Biochemist: The target is a bacterial putative pre-16S rRNA nuclease.

Target sequence: MRFLAIDVGEKRIGLAITDPTNTIALEHSVVSPDQFKEKLQELFETEGVGAIVVGRPRNLNGDLGPQSKKIEDFIKKEVVGINIEIIWEDESLTSKMAEDELKRKGYSGKEIKEKVDVVAARIILESYLRRI

Starting minibinder: DLERFARDVIELRRDFQRRAGDPGVERYFREFERHLEEARDILQEREESKDPEDDEEFERRLRRLYRRFLRFRRRYLRFVRREAQ

In silico complex, binder last:
Amino acid sequence: MRFLAIDVGEKRIGLAITDPTNTIALEHSVVSPDQFKEKLQELFETEGVGAIVVGRPRNLNGDLGPQSKKIEDFIKKEVVGINIEIIWEDESLTSKMAEDELKRKGYSGKEIKEKVDVVAARIILESYLRRI
Amino acid sequence: DLERFARDVIELRRDFQRRAGDPGVERYFREFERHLEEARDILQEREESKDPEDDEEFERRLRRLYRRFLRFRRRYLRFVRREAQ
């Protein structure tokens, strides 16, 4: 059973998946919210994904805010009918960390916009793998 | 032997988690992370490759990385033993 990390955005959702041994977080893809349920079901059926690790951003004061509530509502709706576990990973600054990594590697601003969501998902998954 | 590499990575990751916050350990943890980043790059390249003949080359690269990882692991464990005395 593999883990899939989800970085939920309004227009783009970043996906990262563990290798088959659940050791290394791999960047996977970016999908729109409209395509997410179909993609999730595909990964559940073909890649053996049994749990999703979903990032929940925190406010500056450390509380879960309205954005986290929107993410929770979206994910709970999308998993209806799919036998998959939801793991919440509280996060802060993950998009900034993803952007900084891409800048250090020399990517252009256009490339960063294209890649930041999948790198953020990978960082979420790496954080989870460190805790377990 | 990739299964052995995975087990060794998981075991060492747990050890770093138990010792989180120790400044002497932090530099080893950053070196550990660099090894994992290299492993990720190799694995992502293999998944992007459509030529099955490349699989042997990717396995050779992973084996070379594992040998470097084992040397790093020995250095770290020796450091941990000295600090325990």
């Amino acid at each position: 059973m593999r883990f899939l990390a989800i970085d939920v955005g309004e227009k783009r959702i970043g996906l990262a998946i563990t290798d088959p041994t659940n050791t290394i977080a791999l960047e996977h893809s970016v999908v729109s919210p409209d395509q997410f349920k179909e993609k999730l079901q595909e990964l559940f059926e073909t890649e053996g994904v049994g749990a999703i690790v979903v990032g929940r951003p925190r406010n500056l004061n450390g509380d879960l805010g309205p954005q986290s509530k929107k993410i929770e509502d979206f994910i709970k709706k999308e998993v209806v009918g799919i036998n998959i576990e939801i793991i919440w990973e509280d996060e802060s600054l993950t998009s900034k960390m993803a952007e900084d990594e891409l800048k250090r590697k020399g990517y252009s601003g256009k490339e960063i916009k294209e890649k930041v969501d999948v790198v953020a998902a990978r960082i979420i998954l790496e954080s989870y793998l460190r805790r377990i | 032997d990739l299964e052995r590499f995975a087990r060794d990575v998981i075991e060492l990751r747990r050890d770093f988690q138990r010792r989180a916050g120790d400044p002497g350990v932090e530099r080893y943890f950053r070196e550990f992370e660099r090894h994992l980043e290299e492993a990720r790059d190799i694995l992502q390249e293999r998944e992007e490759s459509k030529d099955p003949e490349d699989d042997e080359e990717f396995e050779r690269r992973l084996r070379r990385l594992y040998r470097r990882f084992l040397r790093f692991r020995r250095r770290y464990l020796r450091f941990v033993r000295r600090e325990a005395q």

All structures and changes in binding here are computed, and none is confirmed by measurement.

Would you expect the binder edit Glu47→Lys to destabilise the complex?

Structural biologist: No, predicted stability stays about the same. Glu47, in the binder's second helix, has no steady target contact, and lysine only grazes the target's Glu27 and His28. The starting design remains the parent sequence.

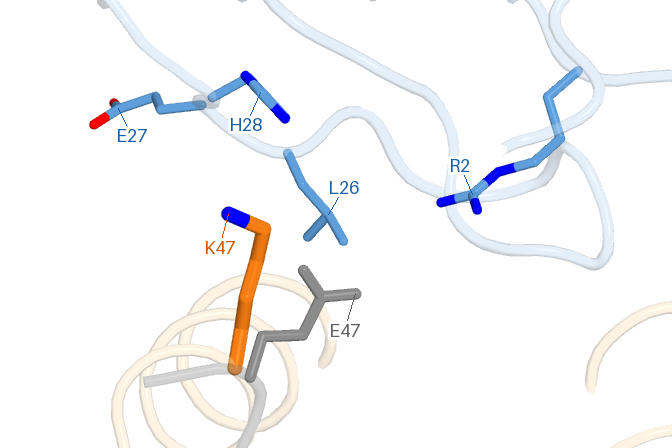
Glu47→Lys beside target Leu26, Glu27 and His28, with the old side chain gray, the new one orange and target residues blue. Dashes in these pictures mark polar contacts in a single prediction; the description keeps to bonds found in a majority of the models.

Biochemist: Does binding rise after Leu43→His?

Structural biologist: No, it is predicted to fall sharply. Leu43, in helix 2, rests against the target's Ile24 and Leu26, whereas histidine keeps only Leu26. Binder Gln44 also loses Leu26, though Ile10 gains target Thr23. A polar ring probably suits this greasy patch poorly.

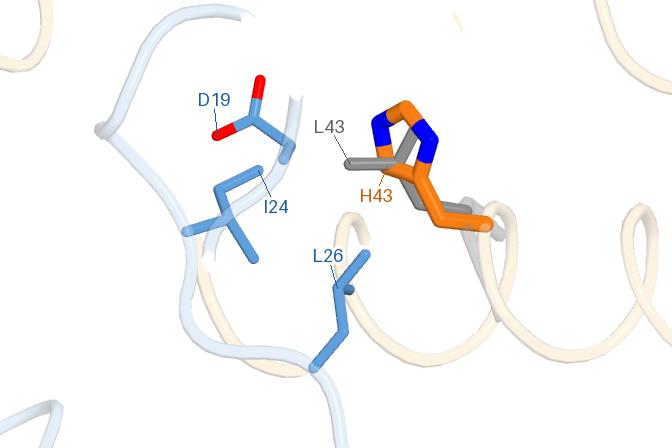
Leu43→His with target Asp19, Ile24 and Leu26.

Biochemist: Is the Glu33→Phe mutant an improvement over the parent sequence?

Structural biologist: No, it's a predicted step backward. Glu33, in helix 2, brushes the target's Arg130, while phenylalanine finds no steady partner. Binder Gln44 also loses its hydrogen bond to the target's Glu27 backbone. Removing a negative charge near arginine may contribute.

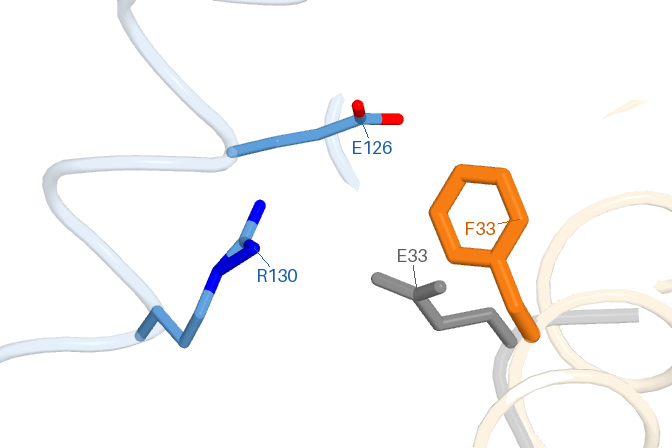
Glu33→Phe with target Glu126 and Arg130.

Biochemist: Would Glu53→Trp compromise the binder's hold?

Structural biologist: Unlikely; the modelled hold hardly changes. Neither side chain at this helix 3 position makes steady contact with the target.

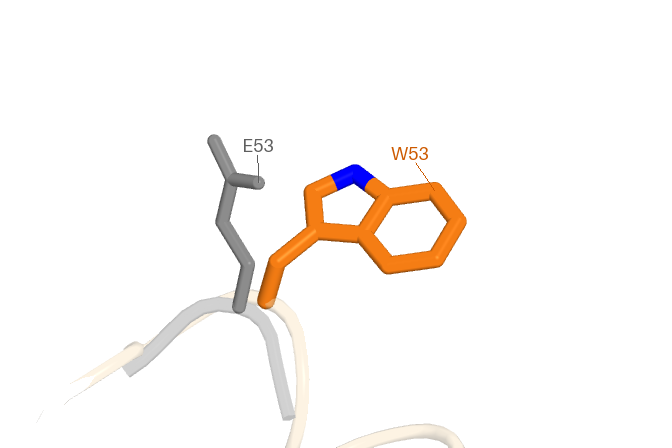
Glu53→Trp, with no target residue close enough to draw.

Biochemist: Would you expect Leu2→Tyr to destabilise the complex?

Structural biologist: No, the complex is predicted to be more stable. Leu2, at the start of helix 1, has no steady target contact. Tyrosine lies against the target's loop residues Asp19 and Thr21 and hydrogen-bonds to Asp19. Its longer reach and hydroxyl plausibly suit this polar loop. This mutant becomes the parent sequence.

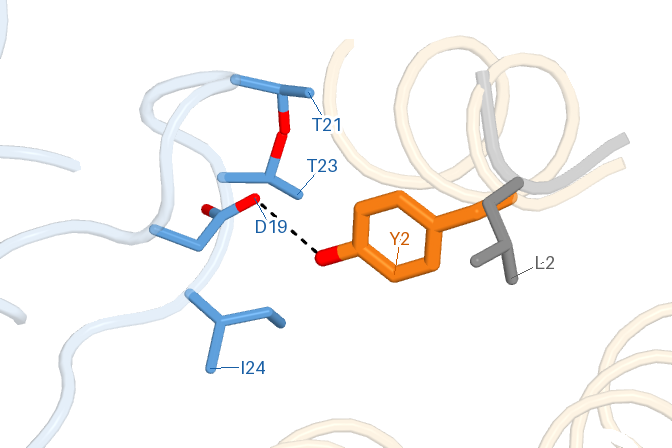
Leu2→Tyr with target Asp19, Thr21, Thr23 and Ile24.

Biochemist: Does binding rise after Phe29→Leu?

Structural biologist: No, it stays about flat in the prediction. Phe29, in helix 2, leans on the target's Arg130, and the smaller leucine gives up that contact at no evident cost.

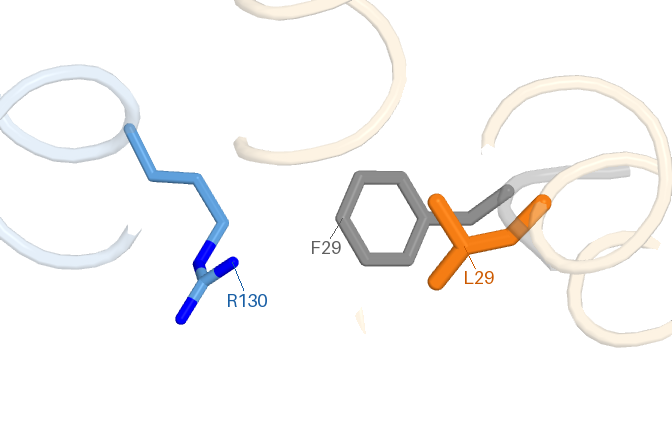
Phe29→Leu with target Arg130.

Biochemist: Is Phe29→Tyr an improvement over the parent sequence?

Structural biologist: No, it's predicted to be on par. Tyrosine keeps the ring but only skims the target's Arg130. Both substitutions suggest that this contact contributes little, and Phe29 stays.

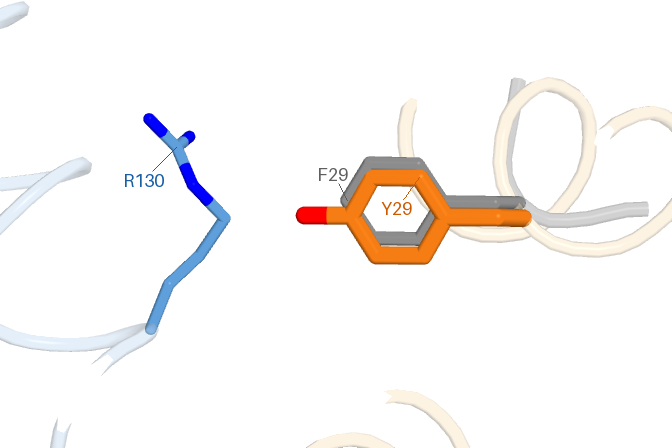
Phe29→Tyr with target Arg130.

Biochemist: Would Leu36→Ser compromise the hold?

Structural biologist: Yes, the predicted hold is much weaker. Leu36, in helix 2, nestles against the target's Ile24, which small, polar serine scarcely reaches. Binder Ile10 gains contact with target Thr23, but that apparently cannot replace the hydrophobic cover over Ile24.

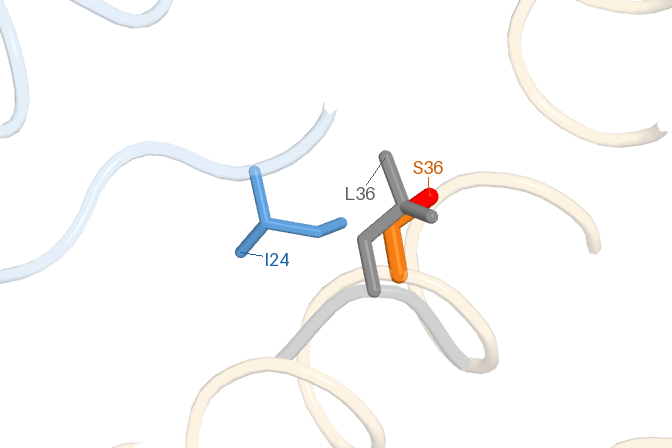
Leu36→Ser with target Ile24.

Biochemist: Would you expect Gln17→Tyr to destabilise the complex?

Structural biologist: No, computed stability is much the same. Gln17, in helix 1, just reaches the target's Arg130, while tyrosine sits against both Arg130 and Arg131. The contacts don't explain why this brings no gain, and the edit is not kept.

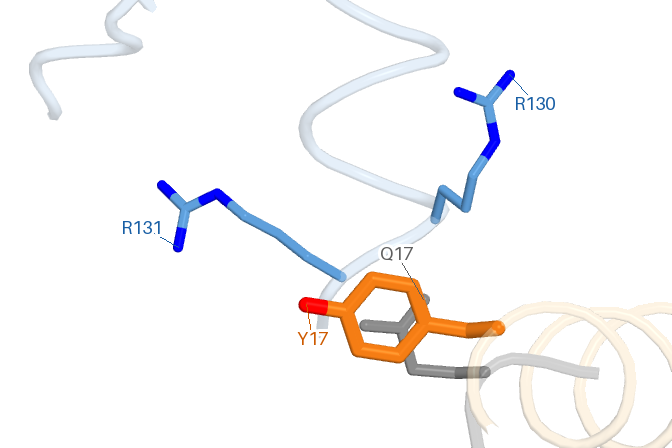
Gln17→Tyr with target Arg130 and Arg131.

Biochemist: Does binding rise after Ala6→Ile?

Structural biologist: No, predicted binding drops steeply. Ala6, in helix 1, fits against the target's Thr21 and Thr23, and isoleucine adds Ile24. Binder Gln17 gains hydrogen bonds to the target backbone at Arg130 and Ile132, and binder Arg40 reaches target Ala25. However, binder Tyr2 loses its packing against Asp19 and Thr21, and binder Arg13 its packing against Leu129. The bulky, branched side chain probably shifts the helix out of a snug fit.

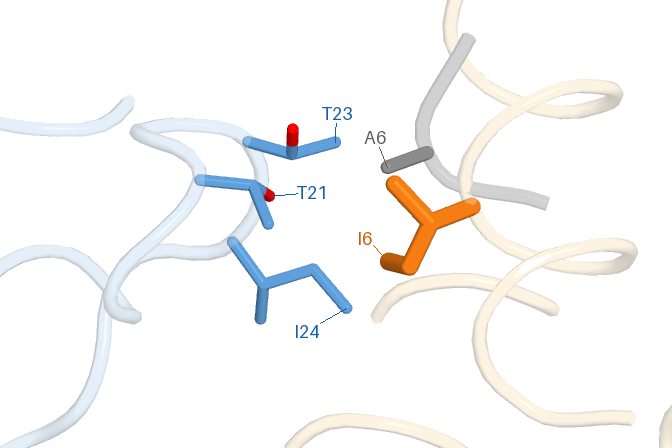
Ala6→Ile with target Thr21, Thr23 and Ile24.

Biochemist: Is Ile10→Arg an improvement over the parent sequence?

Structural biologist: Yes, a predicted improvement. Ile10, in helix 1, only grazes the target's Thr21 and Thr23. Arginine lies along Thr23 and hydrogen-bonds both to it and to the Thr21 backbone. A long hydrogen-bond donor seems well matched to this loop's oxygen atoms. The parent sequence now carries Tyr2 and Arg10.

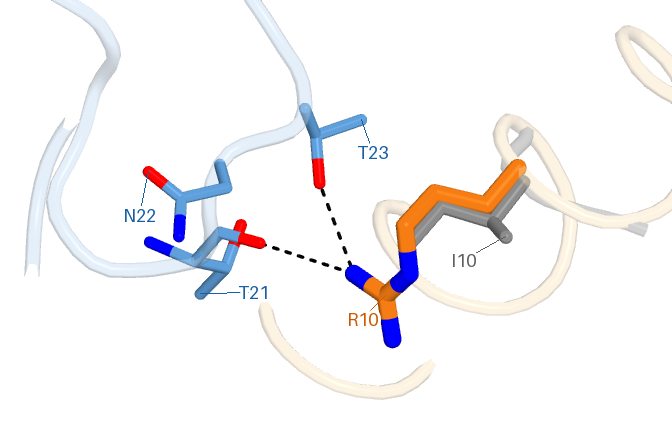
Ile10→Arg with target Thr21, Asn22 and Thr23.

Biochemist: Would Glu47→Tyr compromise the hold?

Structural biologist: Unlikely; the predicted hold is about equal. Where glutamate has no steady partner, tyrosine hydrogen-bonds to the target's His28. Meanwhile, binder Ala39 loses target Ile24, and binder Arg40 and Leu43 lose target Leu26. The changes may cancel, so as with lysine, there is no net benefit and Glu47 stays.

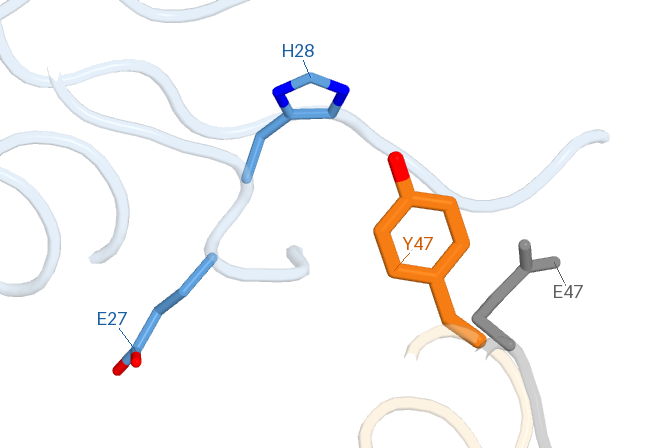
Glu47→Tyr with target Glu27 and His28.

Biochemist: Would you expect Arg13→Tyr to destabilise the complex?

Structural biologist: Yes, the predicted loss is large. From helix 1, Arg13 hydrogen-bonds to the target backbone at Thr23 and Leu129 and lies against Leu129 and Arg130. Tyrosine retains only the Arg130 contact. Binder Arg10 also loses its bond to Thr21, and Ala39 its contact with Ile24. Arginine's guanidinium group seems to bridge the target's loop and helix in a way that tyrosine cannot.

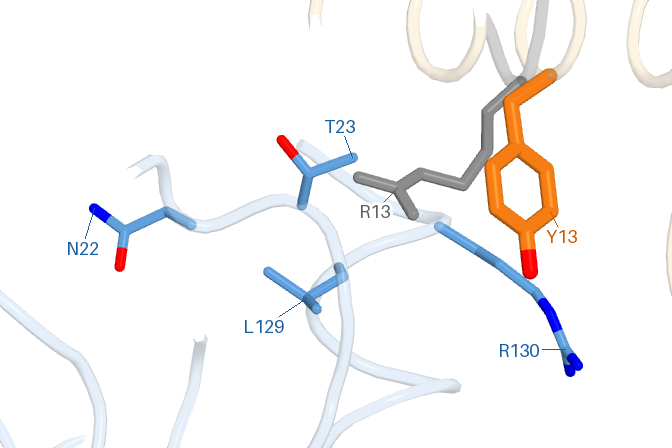
Arg13→Tyr with target Asn22, Thr23, Leu129 and Arg130.

Biochemist: Does binding rise after Phe58→Leu?

Structural biologist: No, the prediction stays flat. Neither residue at this helix 3 position steadily touches the target. Binder Arg40 loses contact with target Leu26, without apparent penalty.

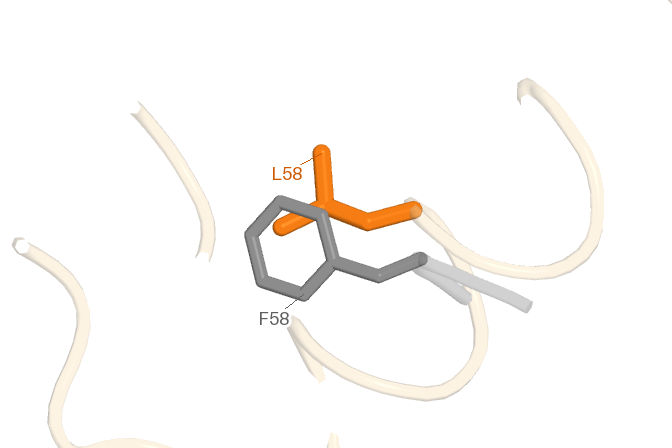
Phe58→Leu, with no target residue near enough to show.

Biochemist: Is Gln44→Leu an improvement over the parent sequence?

Structural biologist: No, it's on par in the prediction. Gln44, in helix 2, meets the target's Leu26 and hydrogen-bonds to the Glu27 backbone. Leucine keeps only the Leu26 contact, and binder Arg40 loses target Ile24. Either the hydrogen bond matters little or a greasier side chain makes up for it.

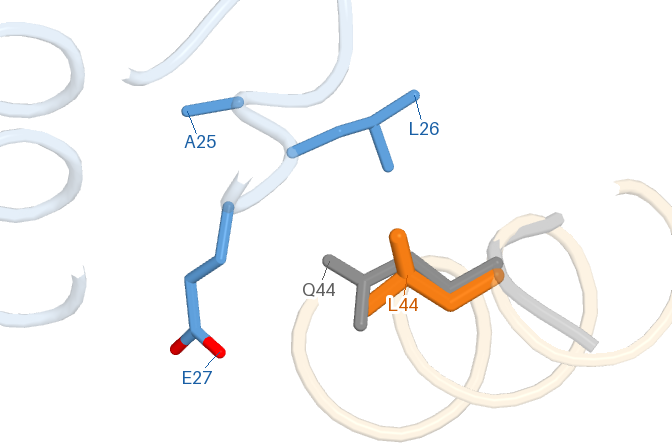
Gln44→Leu with target Ala25, Leu26 and Glu27.

Biochemist: Would Arg40→Lys compromise the hold?

Structural biologist: Unlikely; the computed hold stays about the same. Arg40, in helix 2, touches the target's Ile24, Leu26 and Arg122 and forms a salt bridge with Glu126. Lysine retains only the Arg122 contact, and both sit near the like charges of target Lys105 and Arg122. The contacts don't explain why losing so much costs so little. Arg40 stays.

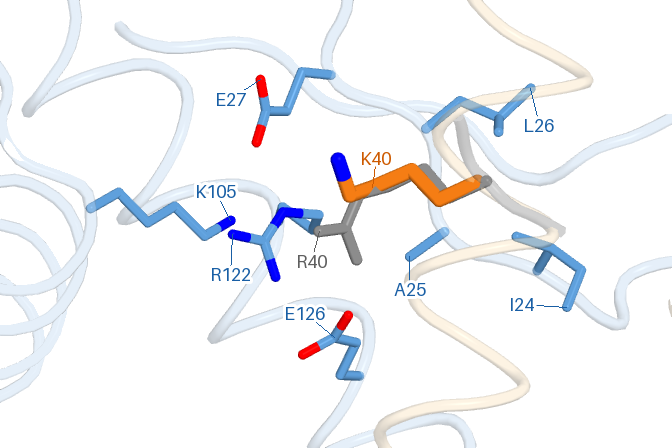
Arg40→Lys with target Ile24, Leu26, Lys105, Arg122 and Glu126.

Biochemist: Which design is best overall?

Structural biologist: The one carrying Leu2→Tyr + Ile10→Arg. Its predicted binding is far better than the starting design's, and its interface is modelled with confidence.

Final sequence: DYERFARDVRELRRDFQRRAGDPGVERYFREFERHLEEARDILQEREESKDPEDDEEFERRLRRLYRRFLRFRRRYLRFVRREAQ

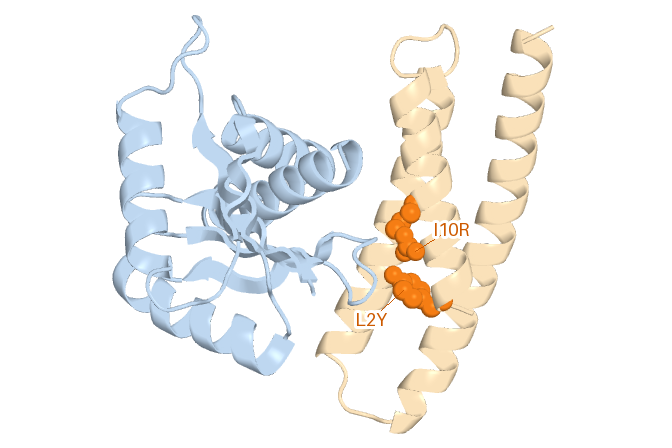
The whole final complex, with the target pale blue, the binder pale orange and the side chains that differ from the start as orange spheres.

Biochemist: What does this target want from a binder?

Structural biologist: The predictions favor polar contacts from helix 1 and hydrophobic ones from helix 2. On helix 1, they favor Tyr2 reaching the target's Asp19, Arg10 bonding to Thr21 and Thr23, and Arg13 bridging the backbone at Thr23 and Leu129, with a small residue at position 6. On helix 2, they favor leucines at 36 and 43 covering the target's Ile24 and, from 43, Leu26. Binder Glu37 also pairs with target Lys105, though no edit tests that.

Binder positions 17, 29, 40, 44, 47, 53 and 58 tolerate the substitutions tried, without predicted gain. The changes to avoid, going by the predictions, are bulk at 6, an aromatic ring in place of Arg13 or Glu33, and polar residues at 36 or 43.